# An antibody Fv against a Glaesserella parasuis fimbrial chaperone

The starting design is an antibody Fv with these VH and VL chains: VH: QVQLQQWGAGLLKPSETLSLTCAVYGGSFSGYVWSWIRQPPGKGLEWIGEILSMGTTFYNPSLKSRVTMSVDTSKNQFSLKVSSVTAADTAVYFCARHKINDGAMAVWGKGTTVTVSS VL: QSVLTQPPSASGTPGQRVSISCSGSSSNIGSFNVWWYQQLPGTAPKLLIFDNDKRPSGVPDRFSGSKSGTSASLAISGLRSEDEADYYCAARDKSLRMLVFGTGTKVTVL

Its target is a fimbrial chaperone protein from Glaesserella parasuis, possibly just one domain: MQWLKTAKGVVVDNQTPYFITYQSVKLGNAYLPNSEMVAPFSSKTLILKGKVSGSRVNWEAINDFGGTEKGEAVLR

The two are predicted to dock like this:
């Protein structure tokens, strides 16, 4: 996975062969309003609500059993 | 701490089916991708394939016709079968995991030596 | 034919710098992140570098990774006897739809 900051949110580059559904994406006080699915080997722009600030993304993704994987990424 | 324990038959005859199991302790089974990797004596690592917790599989194309992976979520286990073994299947077999969101295998089993007699 | 090619060996004396190349293509290293694994004799591989240049907790900073174009490199500065091991690069390959390991490099400390 690679994450890039944008004016309105982030771009996530899904470098996996899996569909990945993000339930939560947070960057400072900005947050993802609705869950978003990213297709295999593709990039998606995620528009966040709130002021986009900081460099640390906190994310939650839905796994194959309906559970949630959580993680963190640092933008550049 | 998450640990992977693996077991299975270590000595096989040609044409038999290799069967290995890996169990997950001290951590969640869901939310990860479960992999098998092998290493013939004195040789490099070869990725065999991976299985997601819902049973979706990805196999090395060169082995795909002989490989089956399965999960048993009630036991926190996943398994490898390799059919029609030959001496070329003699190797140390490792299980490992990575997160769905990346491919970094941070947790590995200790390996199981499998020998196919001639 | 191997998808990710490494030199079969590299050597140095204690305190020297050793570099290991990993040569791939646009379908793997050119498109995706690179991982490095250390395998001490008789043990399972251990994650050494992830996402091209990042170290997991507990990996000394004398290990560094880099990537340029379709190639990657692992460098070991201040070489120590405990660094004698096999080293493997790895990446995803979108054409083969699999995870691939490099051919491996045996590092010898003289």
């Amino acid at each position: 996975m690679q994450w890039l900051k944008t004016a309105k949110g982030v771009v996530v580059d899904n470098q996996t062969p899996y569909f990945i559904t993000y339930q939560s994406v947070k960057l400072g006080n900005a947050y993802l309003p609705n869950s978003e699915m990213v297709a295999p080997f593709s990039s998606k722009t995620l528009i966040l609500k709130g002021k986009v600030s900081g460099s640390r993304v906190n994310w939650e993704a839905i796994n194959d059993f309906g559970g949630t994987e959580k993680g963190e990424a640092v933008l550049r | 701490q998450v640990q992977l324990q693996q077991w299975g038959a270590g000595l096989l005859k040609p044409s038999e089916t290799l069967s290995l199991t890996c169990a997950v302790y001290g951590g969640s089974f869901s939310g990860y991708v479960w992999s098998w990797i092998r290493q013939p004596p004195g040789k490099g690592l070869e990725w065999i394939g991976e299985i997601l917790s819902m049973g979706t599989t990805f196999y090395n194309p060169s082995l795909k016709s002989r490989v089956t992976m399965s999960v048993d979520t009630s036991k926190n286990q996943f398994s490898l079968k390799v059919s029609s073994v030959t001496a070329a299947d003699t190797a140390v077999y490792f299980c490992a995991r990575h997160k769905i969101n990346d491919g970094a295998m941070a947790v590995w089993g200790k390996g199981t030596t499998v020998t196919v007699s001639s | 034919q191997s998808v990710l090619t490494q030199p079969p060996s590299a050597s140095g004396t204690p305190g020297q710098r050793v570099s290991i190349s990993c040569s791939g293509s646009s379908s793997n290293i050119g498109s995706f992140n690179v991982w490095w694994y250390q395998q001490l004799p008789g043990t399972a591989p251990k994650l050494l570098i992830f996402d091209n240049d990042k170290r997991p907790s507990g990996v000394p900073d004398r290990f560094s990774g880099s990537k340029s174009g379709t190639s990657a490199s692992l460098a070991i500065s201040g070489l120590r006897s405990e660094d004698e091991a096999d080293y493997y690069c790895a990446a995803r390959d979108k054409s083969l739809r699999m995870l691939v390991f490099g051919t491996g490099t045996k590092v010898t400390v003289l």

Numbering runs sequentially along each chain. VH V33, E50, L52, F58, H98 and I100 surround target Y18, while VH CDR1 and CDR2 lean on the target loop carrying D64 and F65. VH CDR3 also reaches the target's strands at Y22, W59 and E69. VL lies against target Q2, Q15, T16, P17 and F41.

All structures and outcomes here come from computed predictions of the interface, not from measurement.

## The VH loops

With VH S30M, is binding tightened or loosened?

Result: Tightened, by prediction, and this variant becomes the running best. Both side chains touch target F65, but methionine probably offers the ring more nonpolar surface. VH S53 leaves that ring, while VH I100 gains contact with target D64.

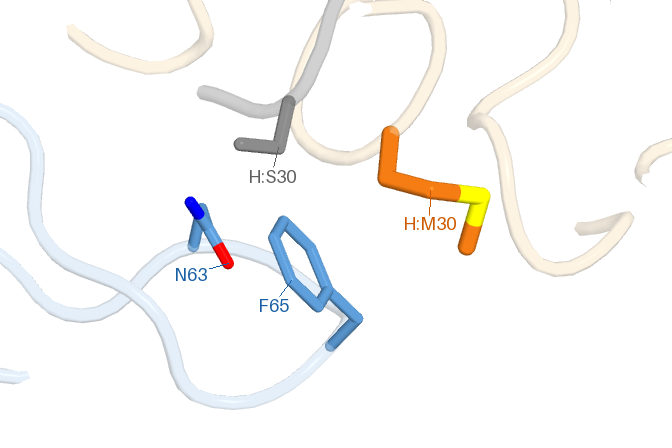
VH S30M beside target N63 and F65, with the old side chain gray, the new one orange and target residues blue. Throughout, dashed lines are the polar contacts of just the one model drawn; the text goes by what most predictions agree on, which may be fewer bonds.

How is the thermodynamic favourability of binding affected by VH S53R+M54H?

Result: It is predicted to fall sharply. VH S53 and M54 both hydrogen-bond to target D64, and the methionine also covers target F65. The variant cannot be placed reliably, so crowding by arginine or histidine is only a guess.

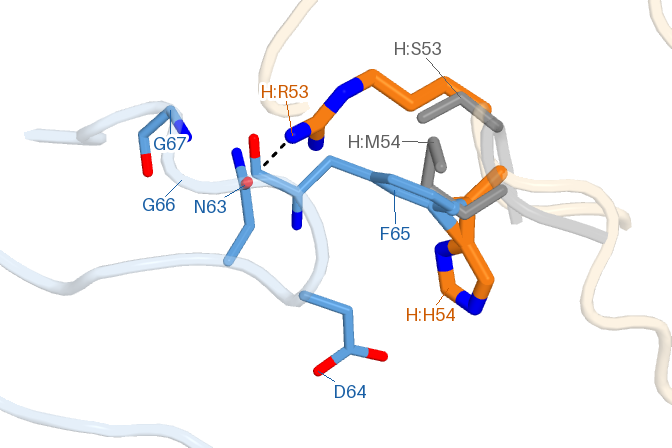
VH S53R+M54H beside target residues N63 to G67.

If VH K99N+I100V were made, would binding suffer?

Result: Yes, predicted binding suffers badly. In the running best, the lysine rests on target E69 and the isoleucine on target Y18, N63 and D64. Shorter side chains may fail to reach, though the variant's position is too uncertain to tell.

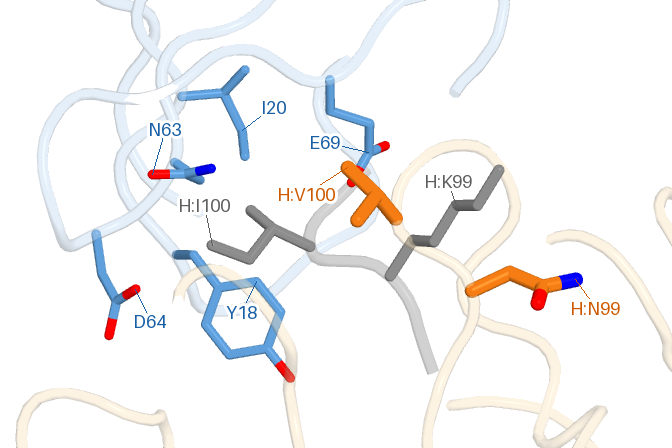
VH K99N+I100V laid onto the earlier design's pose, near target Y18, D64 and E69.

## VL CDR1 and the CDR3 loops

Does VL F32L+N33I confer improved recognition of the target?

Result: Yes, modelled recognition improves greatly, and both edits are carried forward. Leucine keeps phenylalanine's contacts with target Q15 and F41. Isoleucine trades a hydrogen bond to target Q2 for packing against target M1, Q2 and Q15, and VL R92 gains a hydrogen bond to target Y18. A snugger fit is plausible, but neither edit can take sole credit.

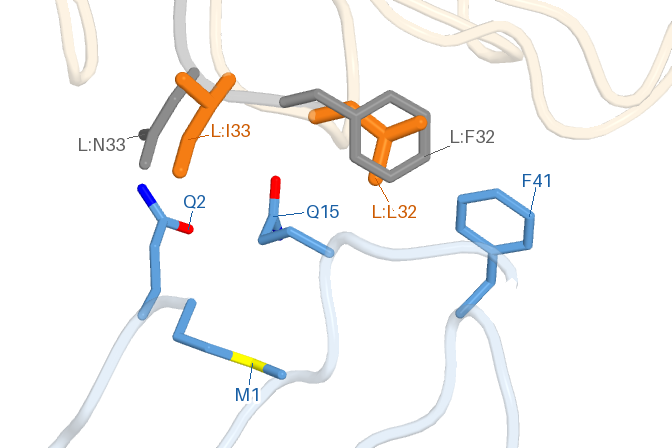
VL F32L+N33I beside target M1, Q2, Q15 and F41.

True or false: with VL R92Y, the Fv no longer binds as well as the running best?

Result: True, it is expected to bind far less well. Tyrosine still meets target P17 and F41 but lacks arginine's hydrogen bond to target Y18. That loss probably matters, as may VH F58 parting from target P17.

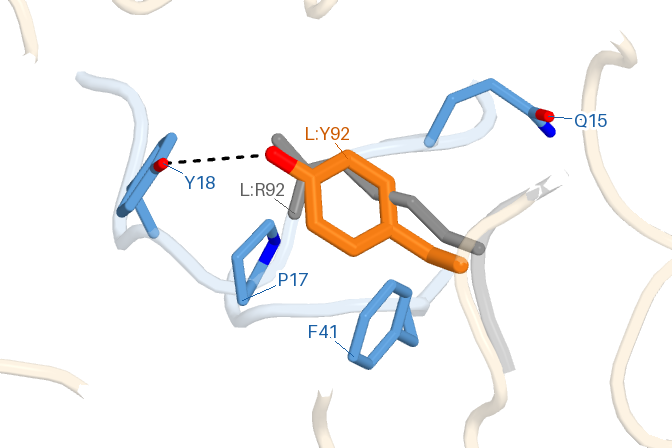
VL R92Y beside target P17, Y18 and F41.

How does VH K99L+N101W alter the interaction with the target?

Result: It leaves predicted binding about the same, and the running best stands. Leucine gives up lysine's contact with target E69. Tryptophan drops asparagine's hydrogen bonds to target Y22 and E69 but spreads over target W59, A61, N63 and E69, which may compensate.

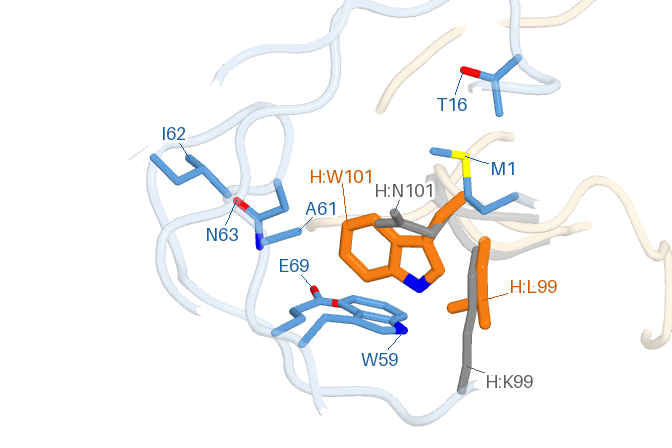
VH K99L+N101W beside target W59, A61, N63 and E69.

With VL R97E, is binding tightened or loosened?

Result: Seemingly neither in the model, and the edit is not kept. Arginine only grazes target P17, P40 and F41, and glutamate makes no lasting contact, so this charge probably lies too far out to matter.

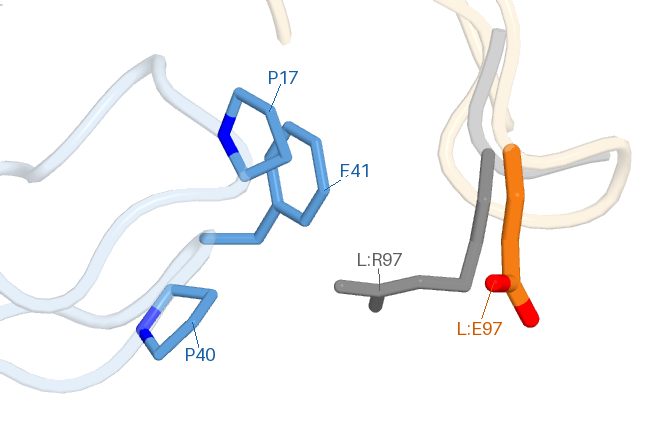
VL R97E near target P17, P40 and F41.

## Around target Y18

How does VH V33T affect the thermodynamic favourability of binding?

Result: Computed favourability drops steeply. Valine sits against target Y18, whereas threonine hardly reaches it, and VH H98 loses the ring too. The two side chains are similar in size, suggesting that a hydroxyl is a poor substitute for a methyl here.

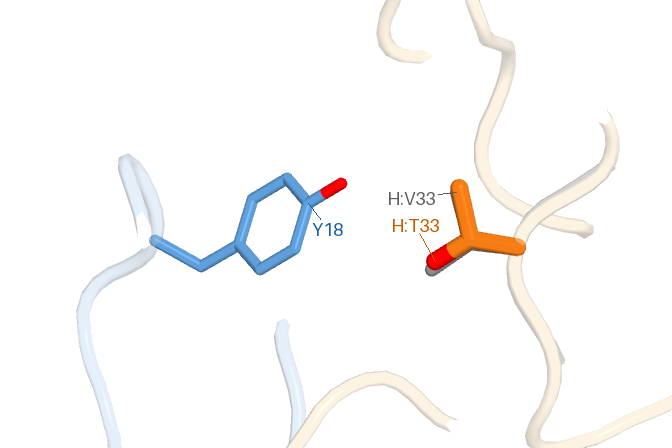
VH V33T beside target Y18.

If VH H98L + VL N52Q were made, would binding suffer?

Result: Yes, severely, according to the prediction. Leucine largely loses histidine's contact with target Y18, and VH CDR3 sheds contacts with target E69. VL position 52 only skims the target either way, so the VH edit is the likelier cause, though it is not tested alone.

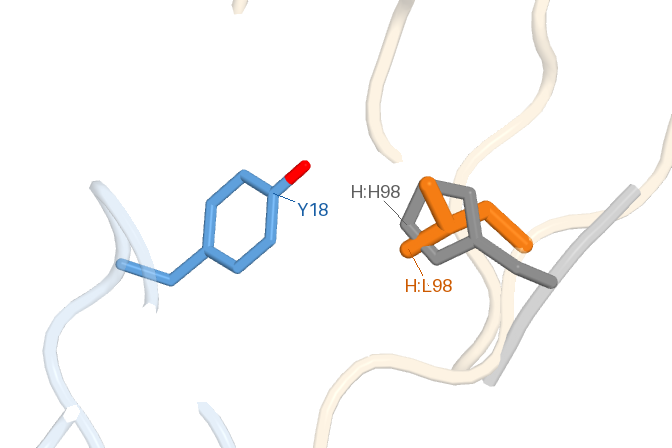
VH H98L beside target Y18.

Does VH H98I+I100R confer improved recognition?

Result: No, predicted recognition is far worse. Arginine keeps contact with target Y18 and forms a salt bridge with target D64, but the backbone hydrogen bond to target E69 disappears. VH I98 only brushes target Y18, suggesting that a branched aliphatic side chain replaces histidine's flat ring poorly.

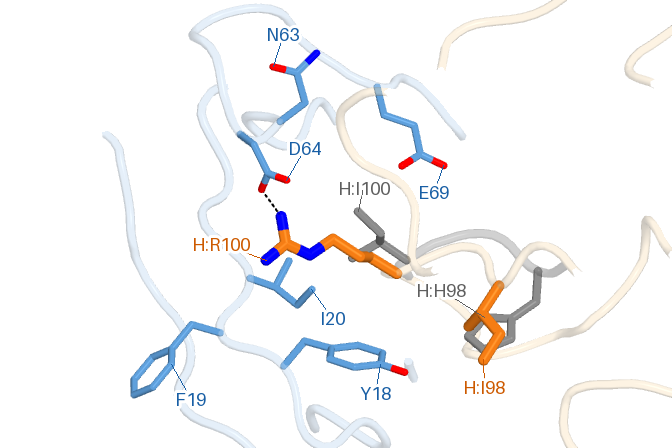
VH H98I+I100R beside target Y18, I20, D64 and E69.

## The target's N-terminus, Q15 and nearby strands

True or false: with VH N101L + VL I33N, the Fv binds less well than the running best?

Result: False, modelled binding is about equal, and neither edit is kept. Leucine forfeits the hydrogen bonds to target Y22 and E69 but reaches target I20. The restored VL asparagine hydrogen-bonds to target Q2 and Q15. The edits may offset each other, or each may matter little.

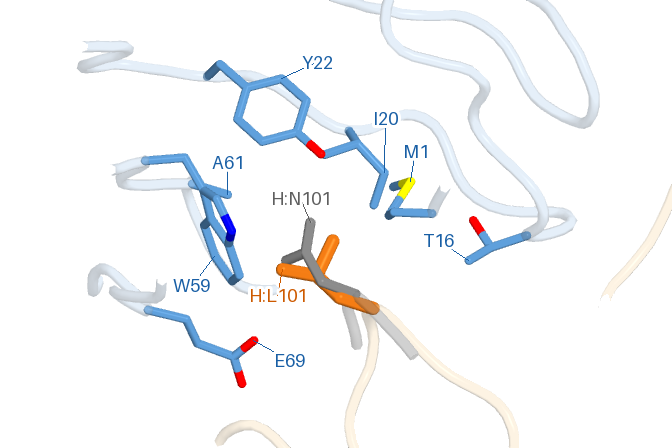
VH N101L beside target M1, I20, Y22 and W59.

How does VH N101D + VL I33M alter the interaction?

Result: The predicted interaction is diminished. Aspartate gains a backbone hydrogen bond with target M1 but loses those to target Y22 and E69, perhaps repelled by the glutamate. Methionine keeps the backbone bond to target Q15 without isoleucine's packing there. Either edit could be responsible.

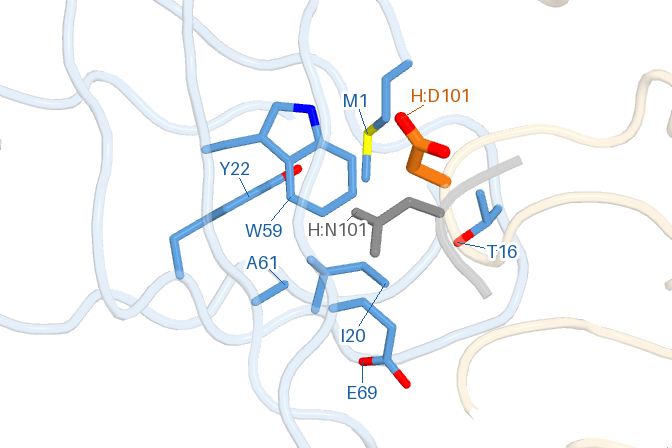
VH N101D beside target M1, Y22, W59 and E69.

With VL L32I, is binding tightened or loosened?

Result: Neither, by the look of the prediction, so leucine stays. Both isomers lie against target Q15 and F41, and although VL I33 loses its packing with that glutamine, either shape seems acceptable.

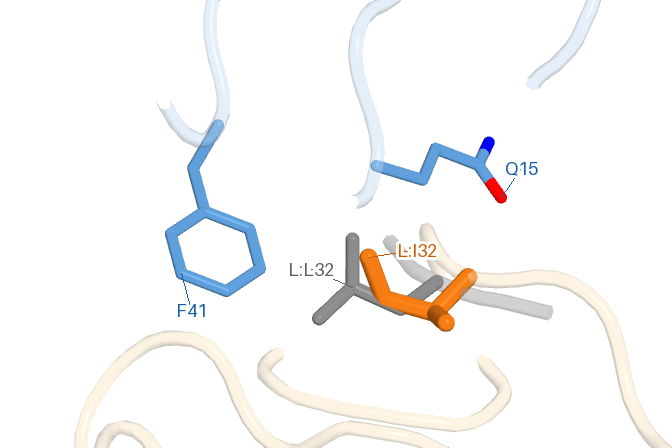
VL L32I beside target Q15 and F41.

## The centre and rim of the interface

How is the thermodynamic favourability of binding affected by VH I100M + VL K54W?

Result: It is predicted to rise, and both edits join the running best. Methionine retains isoleucine's contacts and adds target I20 and D64. Tryptophan removes a positive charge near target R76 and settles against target V74. Fuller packing and reduced repulsion may both contribute.

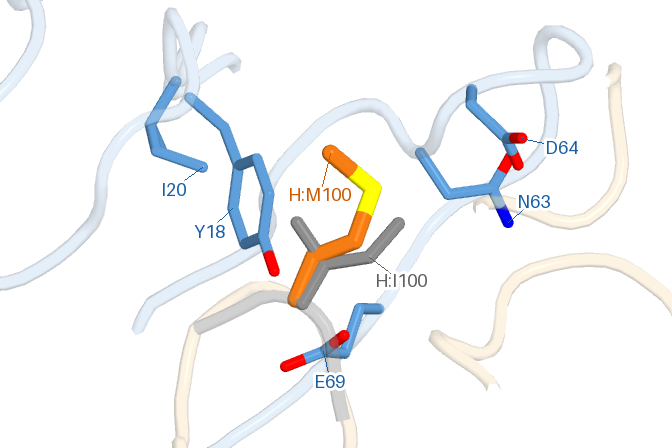
VH I100M beside target Y18, I20, N63 and D64.

If VH S53P + VL I33M were made, would binding suffer?

Result: Yes, it is expected to weaken. Proline touches target F65 but has neither a hydroxyl nor a backbone NH, and VH positions 53 and 54 lose their hydrogen bonds to target D64. The VL methionine again gives up packing on target Q15, so the cost may be shared.

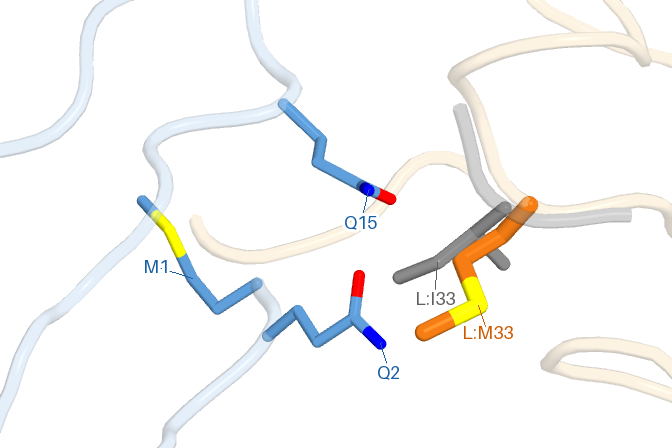
VL I33M beside target M1, Q2 and Q15.

Does VH M100W + VL S31Q confer improved recognition?

Result: No, computed recognition worsens greatly. Tryptophan lies toward target W59 and A61, abandoning methionine's contacts with target Y18 and D64, perhaps because of its bulk. Glutamine's backbone hydrogen bond to target Q15 and a new salt bridge from VL D51 to target R76 apparently cannot compensate.

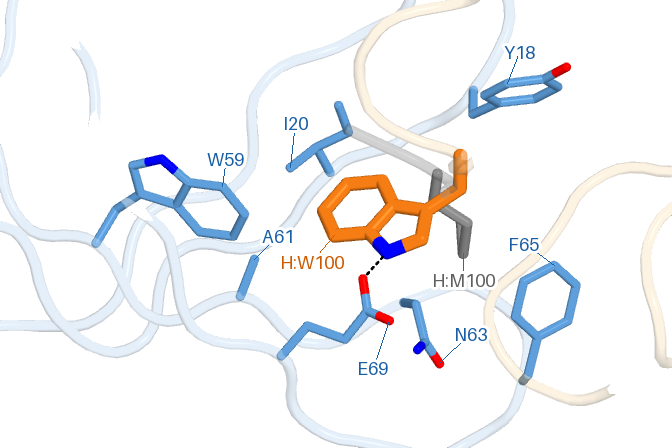
VH M100W beside target Y18, I20, W59 and A61.

True or false: with VH M54S+N101F, the Fv binds less well than the running best?

Result: True, predicted binding is weaker. Serine stays on target D64 but loses target F65. Phenylalanine exchanges hydrogen bonds for packing around target W59, much as tryptophan does in the neutral VH K99L+N101W variant. That comparison points tentatively to the serine.

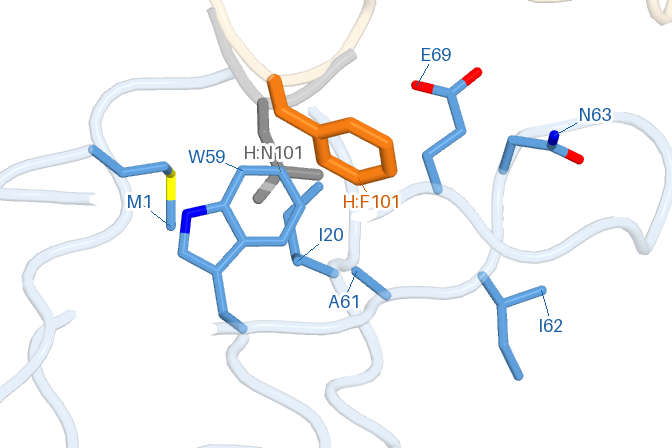
VH N101F beside target I20, W59, A61 and E69.

How does VL R92Y alter the interaction when made in the current running best?

Result: The modelled interaction is greatly diminished. Tyrosine again preserves contact with target P17 and F41 but loses the hydrogen bond to target Y18. VH M100 and N101 also lose backbone bonds to target E69, suggesting that arginine helps seat the neighbouring loop.

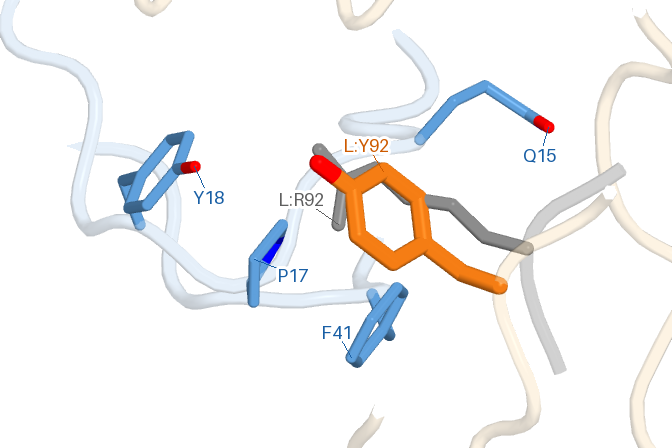
VL R92Y beside target Q15, P17, Y18 and F41.

## The whole interface

The overall best design carries VH S30M+I100M and VL F32L+N33I+K54W, and is predicted to bind far better than the start, with a confidently modelled interface.

Its sequences are: VH: QVQLQQWGAGLLKPSETLSLTCAVYGGSFMGYVWSWIRQPPGKGLEWIGEILSMGTTFYNPSLKSRVTMSVDTSKNQFSLKVSSVTAADTAVYFCARHKMNDGAMAVWGKGTTVTVSS VL: QSVLTQPPSASGTPGQRVSISCSGSSSNIGSLIVWWYQQLPGTAPKLLIFDNDWRPSGVPDRFSGSKSGTSASLAISGLRSEDEADYYCAARDKSLRMLVFGTGTKVTVL

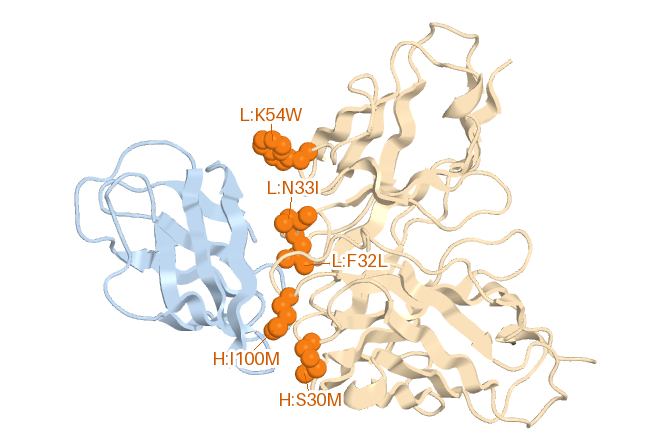
The final complex, with the target pale blue, the binder pale orange and side chains that differ from the start as orange spheres.

The predictions favour a binder that encloses target Y18, with nonpolar valine at VH 33, a hydrogen-bonding arginine at VL 92 and, judging from paired edits, histidine at VH 98. At target D64 and F65 they favour methionine at VH 30 and, less certainly, a small hydrogen-bonding serine at VH 53 beside methionine at VH 54.

Paired edits also support flexible methionine at VH 100 with tryptophan replacing lysine at VL 54, and branched nonpolar residues at VL 32 and 33. VL 97 tolerates charge reversal, and VH 101 appears able to trade hydrogen bonds for packing.

The clearest things to avoid are threonine at VH 33 and tyrosine at VL 92. The predictions also disfavour combinations that disturb VH 53 and 54, make VH 98 aliphatic, put valine, arginine or tryptophan at VH 100, or introduce aspartate at VH 101 or methionine at VL 33.